# Designing a minibinder against a Vagococcus minor capsid protein

How does a small protein hold a surface that offers an exposed strand edge, greasy helical patches and clusters of lysines? The strand edge calls for backbone hydrogen bonds, the patches for hydrophobic side chains that fit, and the lysines for some accommodation of their charge. This is the problem a minor capsid protein from Vagococcus poses to an 86-residue minibinder. All structures and binding effects here are computed, and none is measured.

Target sequence: MSGVRIKIQTTGMKDKIKNAGKIAQEAVSVQIAVDSNEYIPKEFGALEASVFADSNFSRGQIIWGVHYAVFVYYGLHMRLRTDKNRNASHLWFEVAKTQKMGDWMRLVSNVYKKEL

Starting binder: NKLVIKVLKPYALIFAKLVLLAKSKDLSKKDKKKFKKKIDKIFKEELKEVKKEEKKEDKDEDGGGLVISFTVTPEEIKKYAKLFNQ

Folding the sequences together gives this model.
Amino acid sequence: MSGVRIKIQTTGMKDKIKNAGKIAQEAVSVQIAVDSNEYIPKEFGALEASVFADSNFSRGQIIWGVHYAVFVYYGLHMRLRTDKNRNASHLWFEVAKTQKMGDWMRLVSNVYKKEL
Amino acid sequence: NKLVIKVLKPYALIFAKLVLLAKSKDLSKKDKKKFKKKIDKIFKEELKEVKKEEKKEDKDEDGGGLVISFTVTPEEIKKYAKLFNQ
């Protein structure tokens, strides 16, 4: 007979958590793609563009879909042009992570704050 | 070979737990304890389901690329959550 007290209801909470997680995964995946592209050498415009064409952000899949993507990512023997992008680097996801991890986590946290 | 980053969810659920616990702060100590127990059970079940789903998705990967998984440790999540709630 404790039902007359005001308290936070947990009905449907599992579904709300699932929905918030889907929203957060998609939003942060898009942001990771945008932030990572900041470090892609500009001579690889097709590589940069491929992430928007080939990704499934709603499933948390960020895909640079050109066939040479892995080669450029790890190609430590390649010379990278920096005349149009001073931030150009191999390992562009790891570089973005070093700079932006806090922003990505804040984005995720804010989605849960909004949706719960 | 294409480059794939997979964004994994399991430890970001700690943010959800902390948000829900913060919403309970106007409850009595007794009701907070009951609410926390319910929330802990829901999150244990959800974390298990998310991990199972991610293993199933790994089986669906094609063989044409390199896959890197992005995940965050519980310790990192708690550190960020503390920073964001100050």
């Amino acid at each position: 007979m404790s039902g007359v007290r005001i308290k936070i209801q947990t009905t449907g909470m599992k579904d709300k958590i699932k929905n918030a997680g889907k929203i957060a995964q998609e939003a942060v995946s898009v942001q990771i793609a945008v932030d990572s592209n900041e470090y892609i050498p500009k001579e690889f415009g097709a590589l940069e563009a491929s992430v928007f064409a080939d990704s499934n952000f709603s499933r948390g899949q960020i895909i640079w879909g050109v066939h040479y993507a892995v080669f450029v990512y790890y190609g430590l023997h390649m010379r990278l042009r920096t005349d149009k992008n001073r931030n150009a680097s191999h390992l562009w996801f790891e570089v973005a992570k070093t700079q932006k991890m806090g922003d990505w986590m804040r984005l995720v946290s804010n989605v849960y704050k909004k949706e719960l | 070979n294409k480059l794939v980053i997979k964004v994994l969810k399991p430890y970001a659920l700690i943010f959800a737990k902390l948000v829900l616990l913060a919403k309970s702060k106007d409850l009595s100590k007794k009701d907070k304890k009951k609410f926390k127990k319910k929330i802990d059970k829901i999150f244990k079940e959800e974390l298990k389901e998310v991990k199972k789903e991610e293993k199933k998705e790994d089986k669906d990967e094609d063989g044409g690329g390199l896959v890197i998984s992005f995940t965050v440790t519980p310790e990192e999540i708690k550190k960020y959550a503390k920073l964001f709630n100050q």

The binder's first strand pairs with target I62 and W64. Its first helix lies against target Y112 and L116, its second passes target K14 and K18, and its later segments cover target F93 and M105. Each step mutates the parent sequence, meaning the best binder so far.

## Step 1: A16M

Suppose we introduce A16M in the binder's first helix. What happens to binding?

Result: Predicted binding decreases. The alanine rests on target Y112, and methionine also reaches target I17 and L116. Extra contact need not mean a better fit, and the longer chain may crowd this spot. Alanine stays.

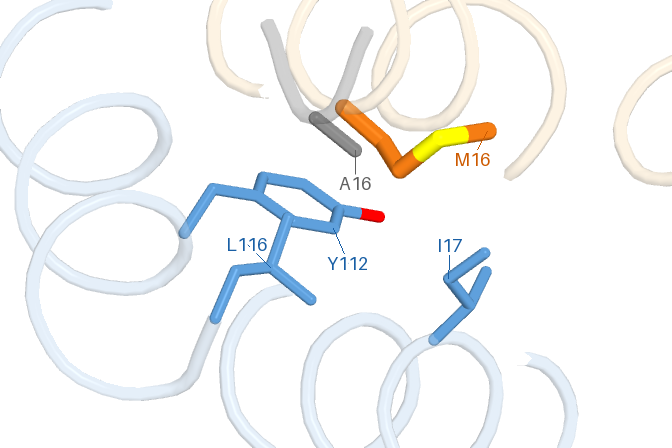
A16M beside target I17, Y112 and L116, with the old side chain gray, the new one orange and target residues blue. Here and below, any dashes link polar atoms that lie close in one sampled model; the description keeps to bonds found in a majority of the models.

## Step 2: L27I

What would you expect from L27I, in the loop after that helix?

Result: Expect weaker binding, likely. Leucine grazes target I6 and I8, whereas isoleucine only brushes target R5. Branching nearer the backbone may turn the side chain away from its hydrophobic neighbours, though these contacts are faint. Leucine stays.

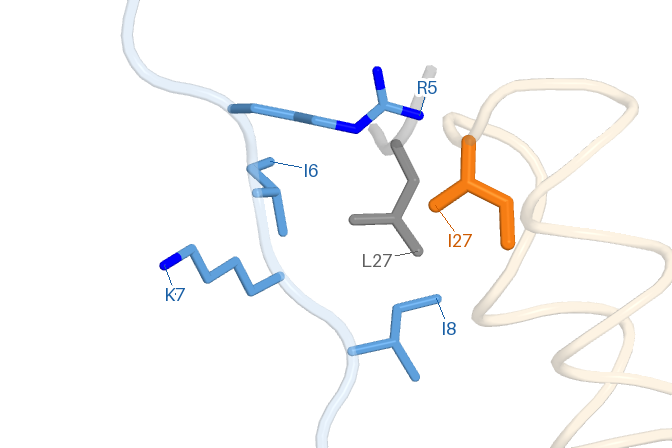
L27I with target R5, I6, K7 and I8.

## Step 3: I5Y

Should I5Y, in the first strand, bind worse than the parent sequence?

Result: Yes, it is predicted to be far worse. Like isoleucine, tyrosine pairs its backbone with target I62 and packs against target I62 and F93. It adds contact with target W64 and a hydrogen bond to target Y73, but binder N1 loses its backbone bonds to target H67 and V70. The bulky ring plausibly pries the strand's end loose, and it is dropped.

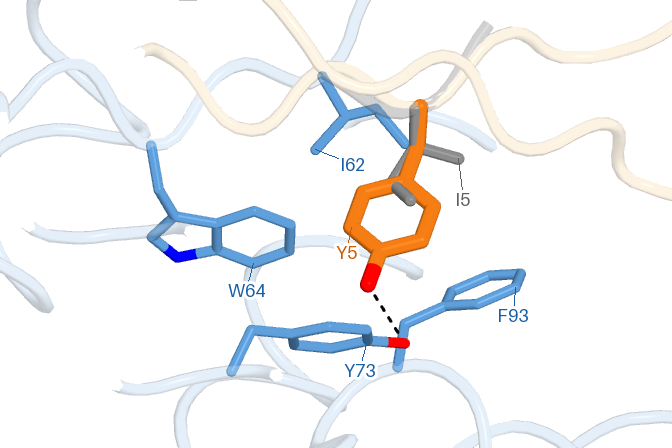
I5Y among target I62, W64, Y73 and F93.

## Step 4: L20E

Does L20E, in the first helix, strengthen binding?

Result: No, modelled binding weakens. Leucine nestles among target M13, I17 and L116, while glutamate finds no lasting partner. Binder F15 also leaves target M105, V108 and S109, as binder P10 makes new contacts. A charge probably suits this oily patch poorly, shifting the helix. Leucine stays.

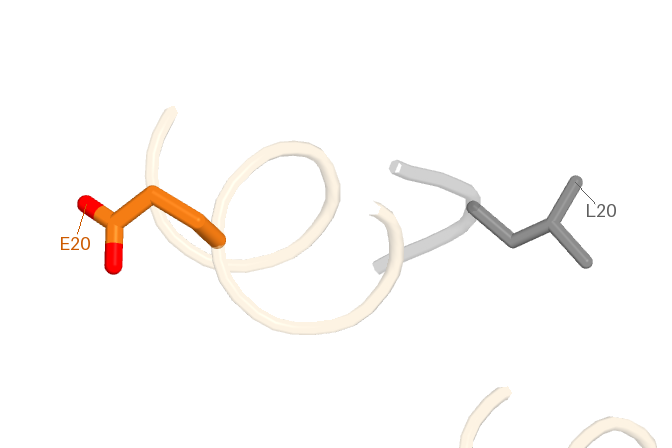
L20E, with the old binder laid onto the new pose and no target residue near enough to draw.

## Step 5: F35Y

Does F35Y, in the second helix, damage binding?

Result: It doesn't; predicted binding improves. Phenylalanine touches target I8 and T10. Tyrosine keeps I8, while binder K38 and I42 take up T10. The hydroxyl shows no hydrogen bond to the target, so the contacts leave the gain largely unexplained. F35Y joins the parent sequence.

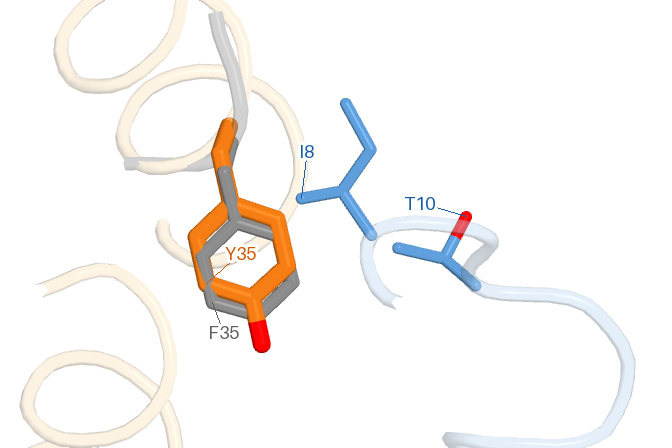
F35Y beside target I8 and T10.

## Step 6: E61D

Suppose we introduce E61D, late in the second helix. What happens?

Result: Predicted binding stays put. Neither acid holds a stable contact with the target, so shortening the chain while keeping its charge presumably changes little. The parent sequence is unchanged.

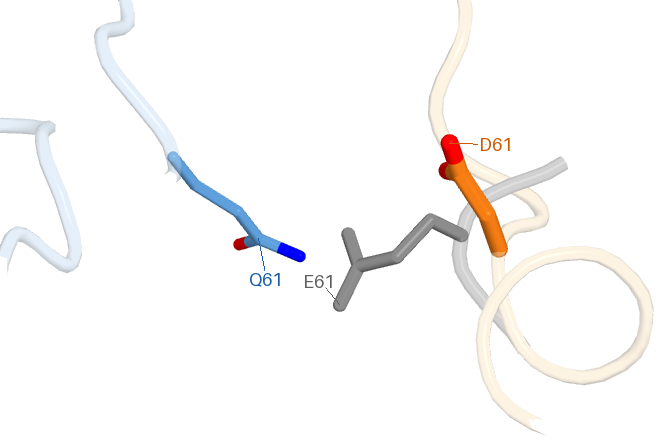
E61D near target Q61.

## Step 7: E45R

What would you expect from E45R, midway along the second helix?

Result: Expect weaker binding, likely. Both side chains only skim target K14. Charge acts at a distance, however, and replacing an acid with a base beside that lysine may turn attraction into repulsion. Glutamate stays.

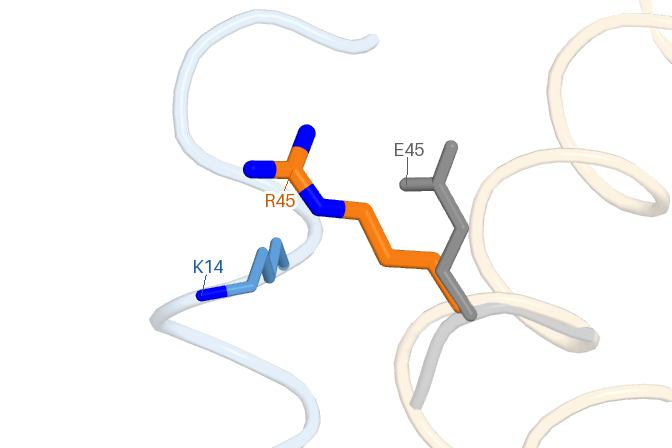
E45R near target K14.

## Step 8: E46R

Should the neighbouring mutation E46R bind worse than the parent sequence?

Result: No, it is predicted to bind about the same. Glutamate lies against target K18, and arginine lies against both K18 and K14. Packing along its long stem may offset the unfavourable charge. It is not carried forward.

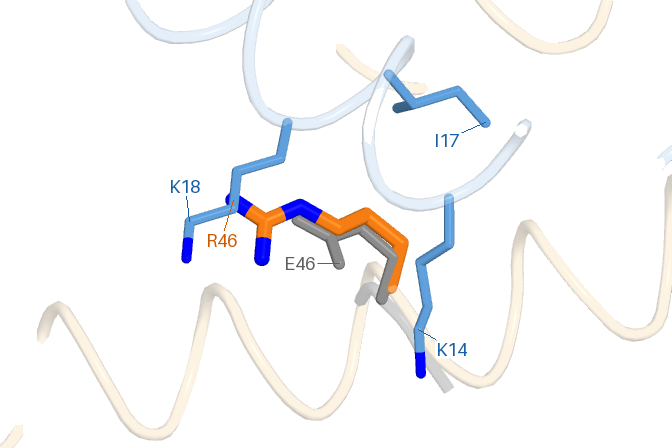
E46R with target K14, I17 and K18.

## Step 9: A12L

Does A12L, early in the first helix, strengthen binding?

Result: Yes, stronger binding is predicted. Alanine scarcely reaches target V108 and Y112. Leucine packs against target Q25 and V108, and its backbone hydrogen-bonds to target Y112, suggesting that it fills spare room. Binder F15 gives up target V108 and S109, while binder E76 gains a salt bridge to target K97. A12L joins the parent sequence.

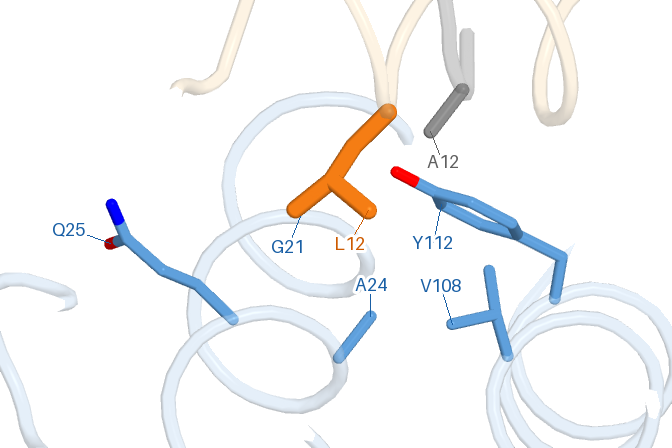
A12L among target G21, A24, Q25, V108 and Y112.

## Step 10: K9R

Does K9R, at the start of the first helix, damage binding?

Result: It does; modelled binding suffers. Both residues lean on target Q25, but here arginine brings its positive charge close to target K22. Repulsion in this arrangement may contribute, as may losing the bridge from binder E76 to target K97. Lysine stays.

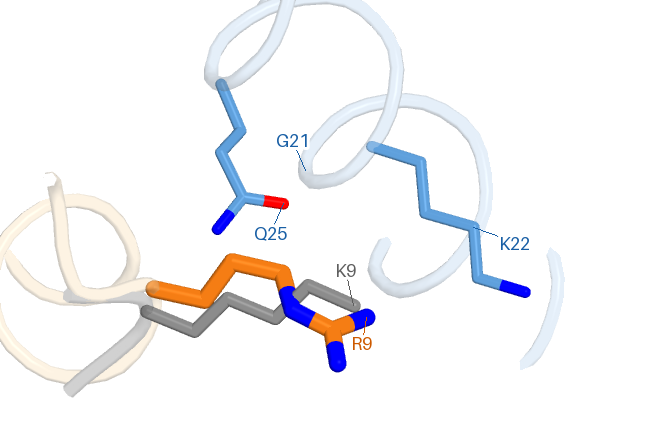
K9R near target G21, K22 and Q25.

## Step 11: K38E

Suppose we introduce K38E in the second helix. What happens?

Result: Predicted binding decreases. Lysine grazes target T10 and glutamate packs against it, which hardly explains a loss. The cost may lie elsewhere, since binder L12 loses its hydrogen bond to target Y112, binder V19 leaves target L116, and the bridge to target K97 breaks. The mutation is dropped.

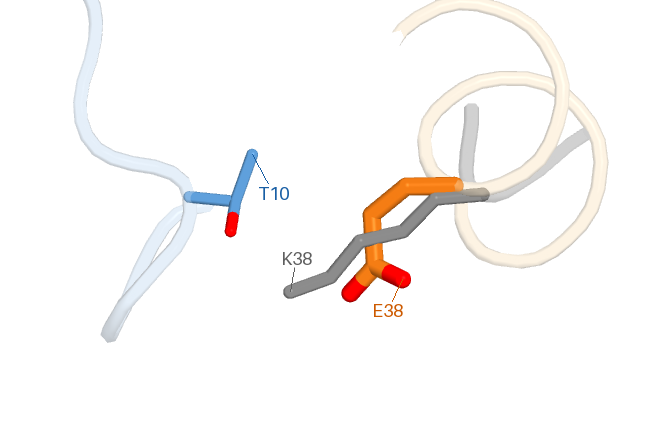
K38E beside target T10.

## Step 12: K9R, V19I and K38E

What would you expect from K9R, V19I and K38E together?

Result: Expect weaker binding, likely. Binder R9 again approaches target K22, and binder E38 now touches target I8. In the first helix, isoleucine at 19 keeps target Y112 and K113 but trades target L116 for S109. The other two mutations are each unfavourable alone, so V19I cannot be judged separately. None is kept.

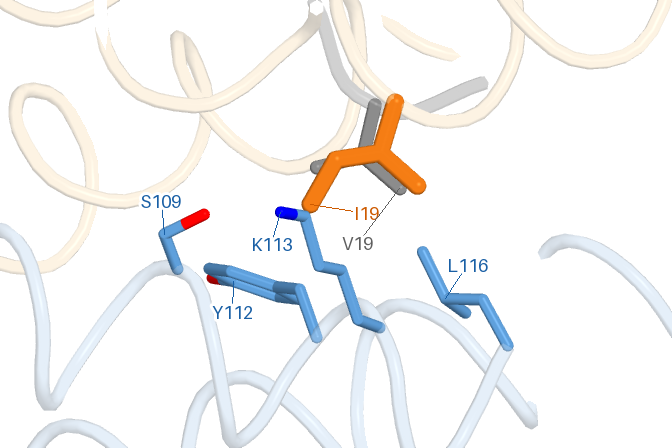
V19I among target S109, Y112, K113 and L116.

## Step 13: L12A, E45D and L66F

Should a variant with L12A, E45D and L66F bind worse than the parent sequence?

Result: Yes, it is predicted to be worse. Alanine at 12 gives up leucine's packing on target Q25 and V108 and the bond to target Y112. Aspartate at 45 still skims target K14, and phenylalanine at 66, in the second strand, keeps leucine's partners, target V70 and Y74. Undoing step 9 is the natural suspect, though the others may contribute. The set is dropped.

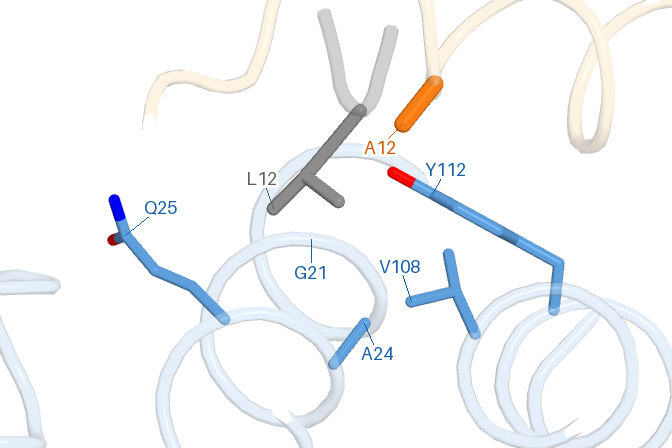
L12A among target G21, A24, Q25, V108 and Y112.

## Step 14: K9R, D26L and E61I

Do K9R, D26L and E61I together strengthen binding?

Result: Yes, stronger binding is predicted. Binder R9 rests on target Q25, now without the close approach to target K22. Two acids with no steady partners become hydrophobic: binder L26, in the loop, brushes target I6, and binder I61 packs against target Q61. Binder K6 also gains a hydrogen bond to the backbone of target R59. K9R is unfavourable alone, so its companions or the combination probably help, but no single mutation earns the credit. All three join the parent sequence.

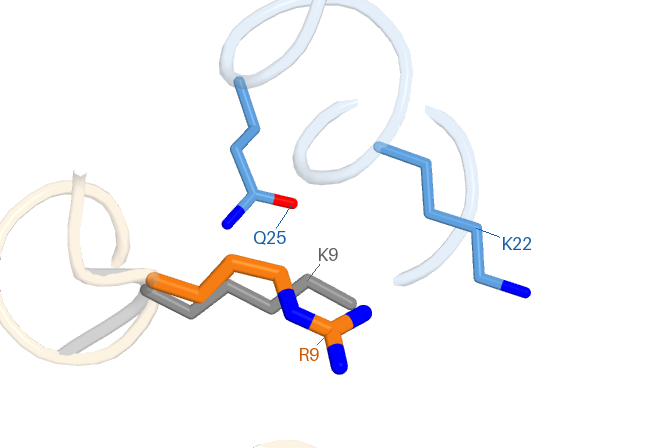
K9R near target K22 and Q25.

## Step 15: E54H

Does E54H, in the second helix, damage binding?

Result: It does; predicted binding suffers. Glutamate hydrogen-bonds to target Q25, whereas histidine merely brushes target Q25 and R59. Binder R9 picks up a bond to Q25, but binder K6 loses its bond to target R59. The ring probably cannot match the carboxylate's geometry, and glutamate stays.

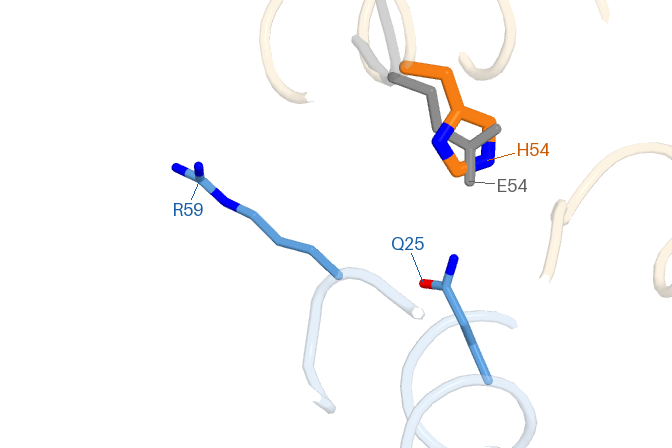
E54H near target Q25 and R59.

## Step 16: E46Q

Suppose we introduce E46Q. What happens?

Result: Predicted binding decreases. Glutamate now both packs against target K18 and forms a salt bridge with it. Glutamine moves to target K14, and binder E49 loses its bridge to that lysine. Since arginine is tolerated here in an earlier parent sequence, charge alone is an unlikely explanation. Staying against K18, as glutamate and arginine both do, may matter more. Glutamate stays.

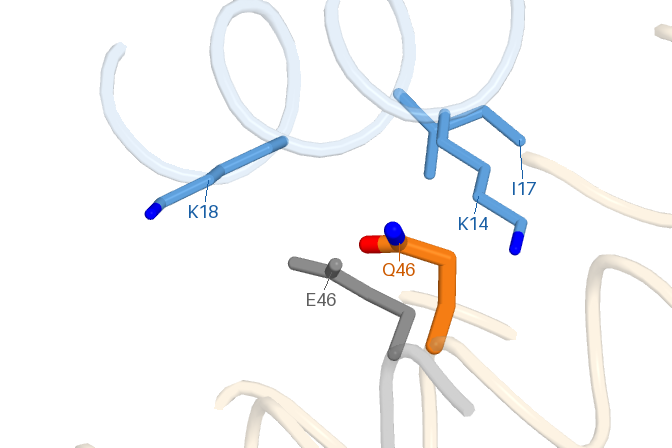
E46Q with target K14, I17 and K18.

## Step 17: V4I, E46Q and L83S

What would you expect from V4I, E46Q and L83S together?

Result: Expect weaker binding, likely. Isoleucine at 4 keeps valine's contact with target I63. Glutamine at 46 again leaves target K18, touching target I17 and bonding to the backbone of target K14. In the third helix, serine at 83 loses leucine's packing on target M105 and R106 and its backbone bonds to target S109 and K113. That looks costly, but E46Q is already unfavourable alone, so the blame cannot be divided. None is kept.

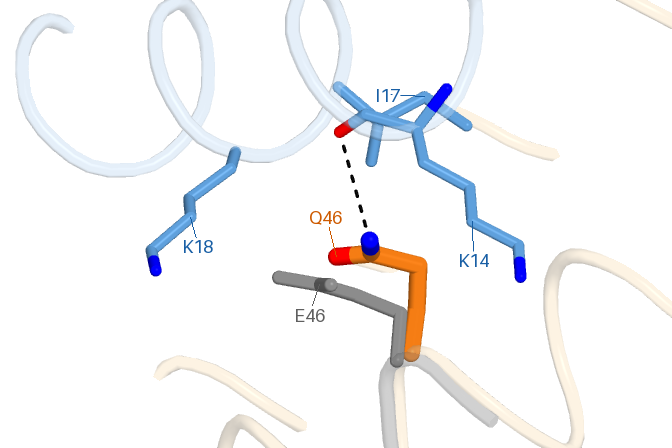
E46Q, as part of the combination, with target K14, I17 and K18.

## Step 18: L83Y

Should L83Y bind worse than the parent sequence?

Result: No, it is predicted to bind about the same. Tyrosine preserves leucine's contacts, reaches target G102 and hydrogen-bonds to target R106. There seems to be room for a ring but little reward for it, and leucine stays.

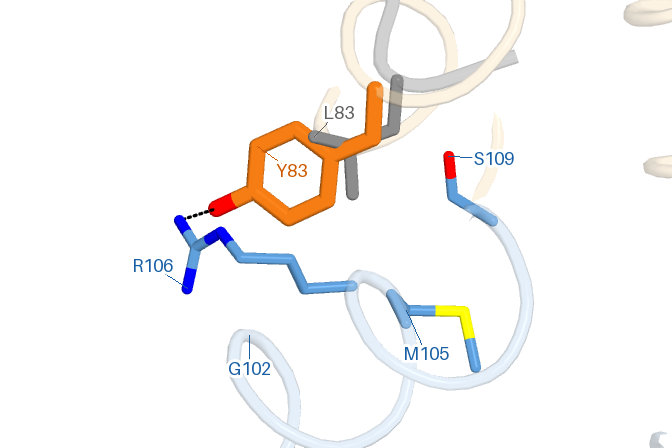
L83Y among target G102, M105, R106 and S109.

## The resulting binder

The best design comes from step 14 and carries K9R, A12L, D26L, F35Y and E61I. It is predicted to bind far better than the starting binder, with a confidently modelled interface.

Final binder: NKLVIKVLRPYLLIFAKLVLLAKSKLLSKKDKKKYKKKIDKIFKEELKEVKKEEKKEDKDIDGGGLVISFTVTPEEIKKYAKLFNQ

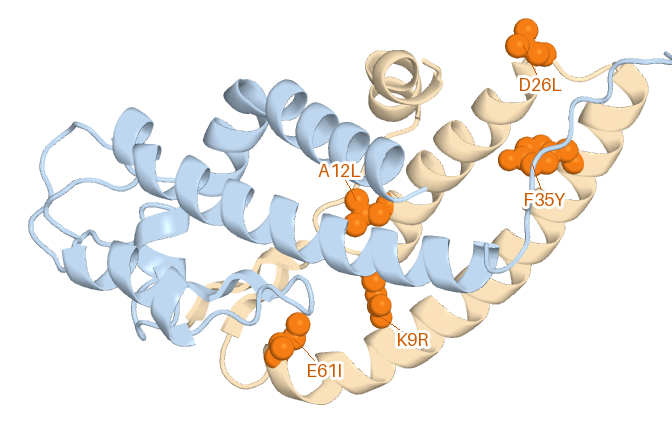
The whole final complex, with the target pale blue, the binder pale orange and side chains that differ from the start as orange spheres.

## What does this target want?

The predictions favor a first strand whose backbone pairs with the target from binder N1 to V7, with compact isoleucine at 5. Along the first helix they favor hydrophobic residues of matched size: leucine at 12 against target Q25 and V108, alanine at 16 against target Y112, and leucine at 20 among target M13, I17 and L116.

Near target I8, they favor leucine at binder position 27 and tyrosine at 35, with lysine kept at 38. Binder E45, E46 and E49 complement target K14 and K18, although position 46 tolerates arginine, and binder E54 supplies a hydrogen bond to target Q25. Binder R9, L26 and I61 are supported only as a set. Position 83 accepts leucine or tyrosine against target M105 and R106. Binder F70, Y80 and F84 cover more hydrophobic surface, but their importance is untested.

The predictions disfavor tyrosine at binder position 5, methionine at 16, an acid at 20 or 38, arginine at 45, glutamine at 46 and histidine at 54. Across this surface, they reward added contact only in some places, so judge each side chain by its fit and by what it displaces.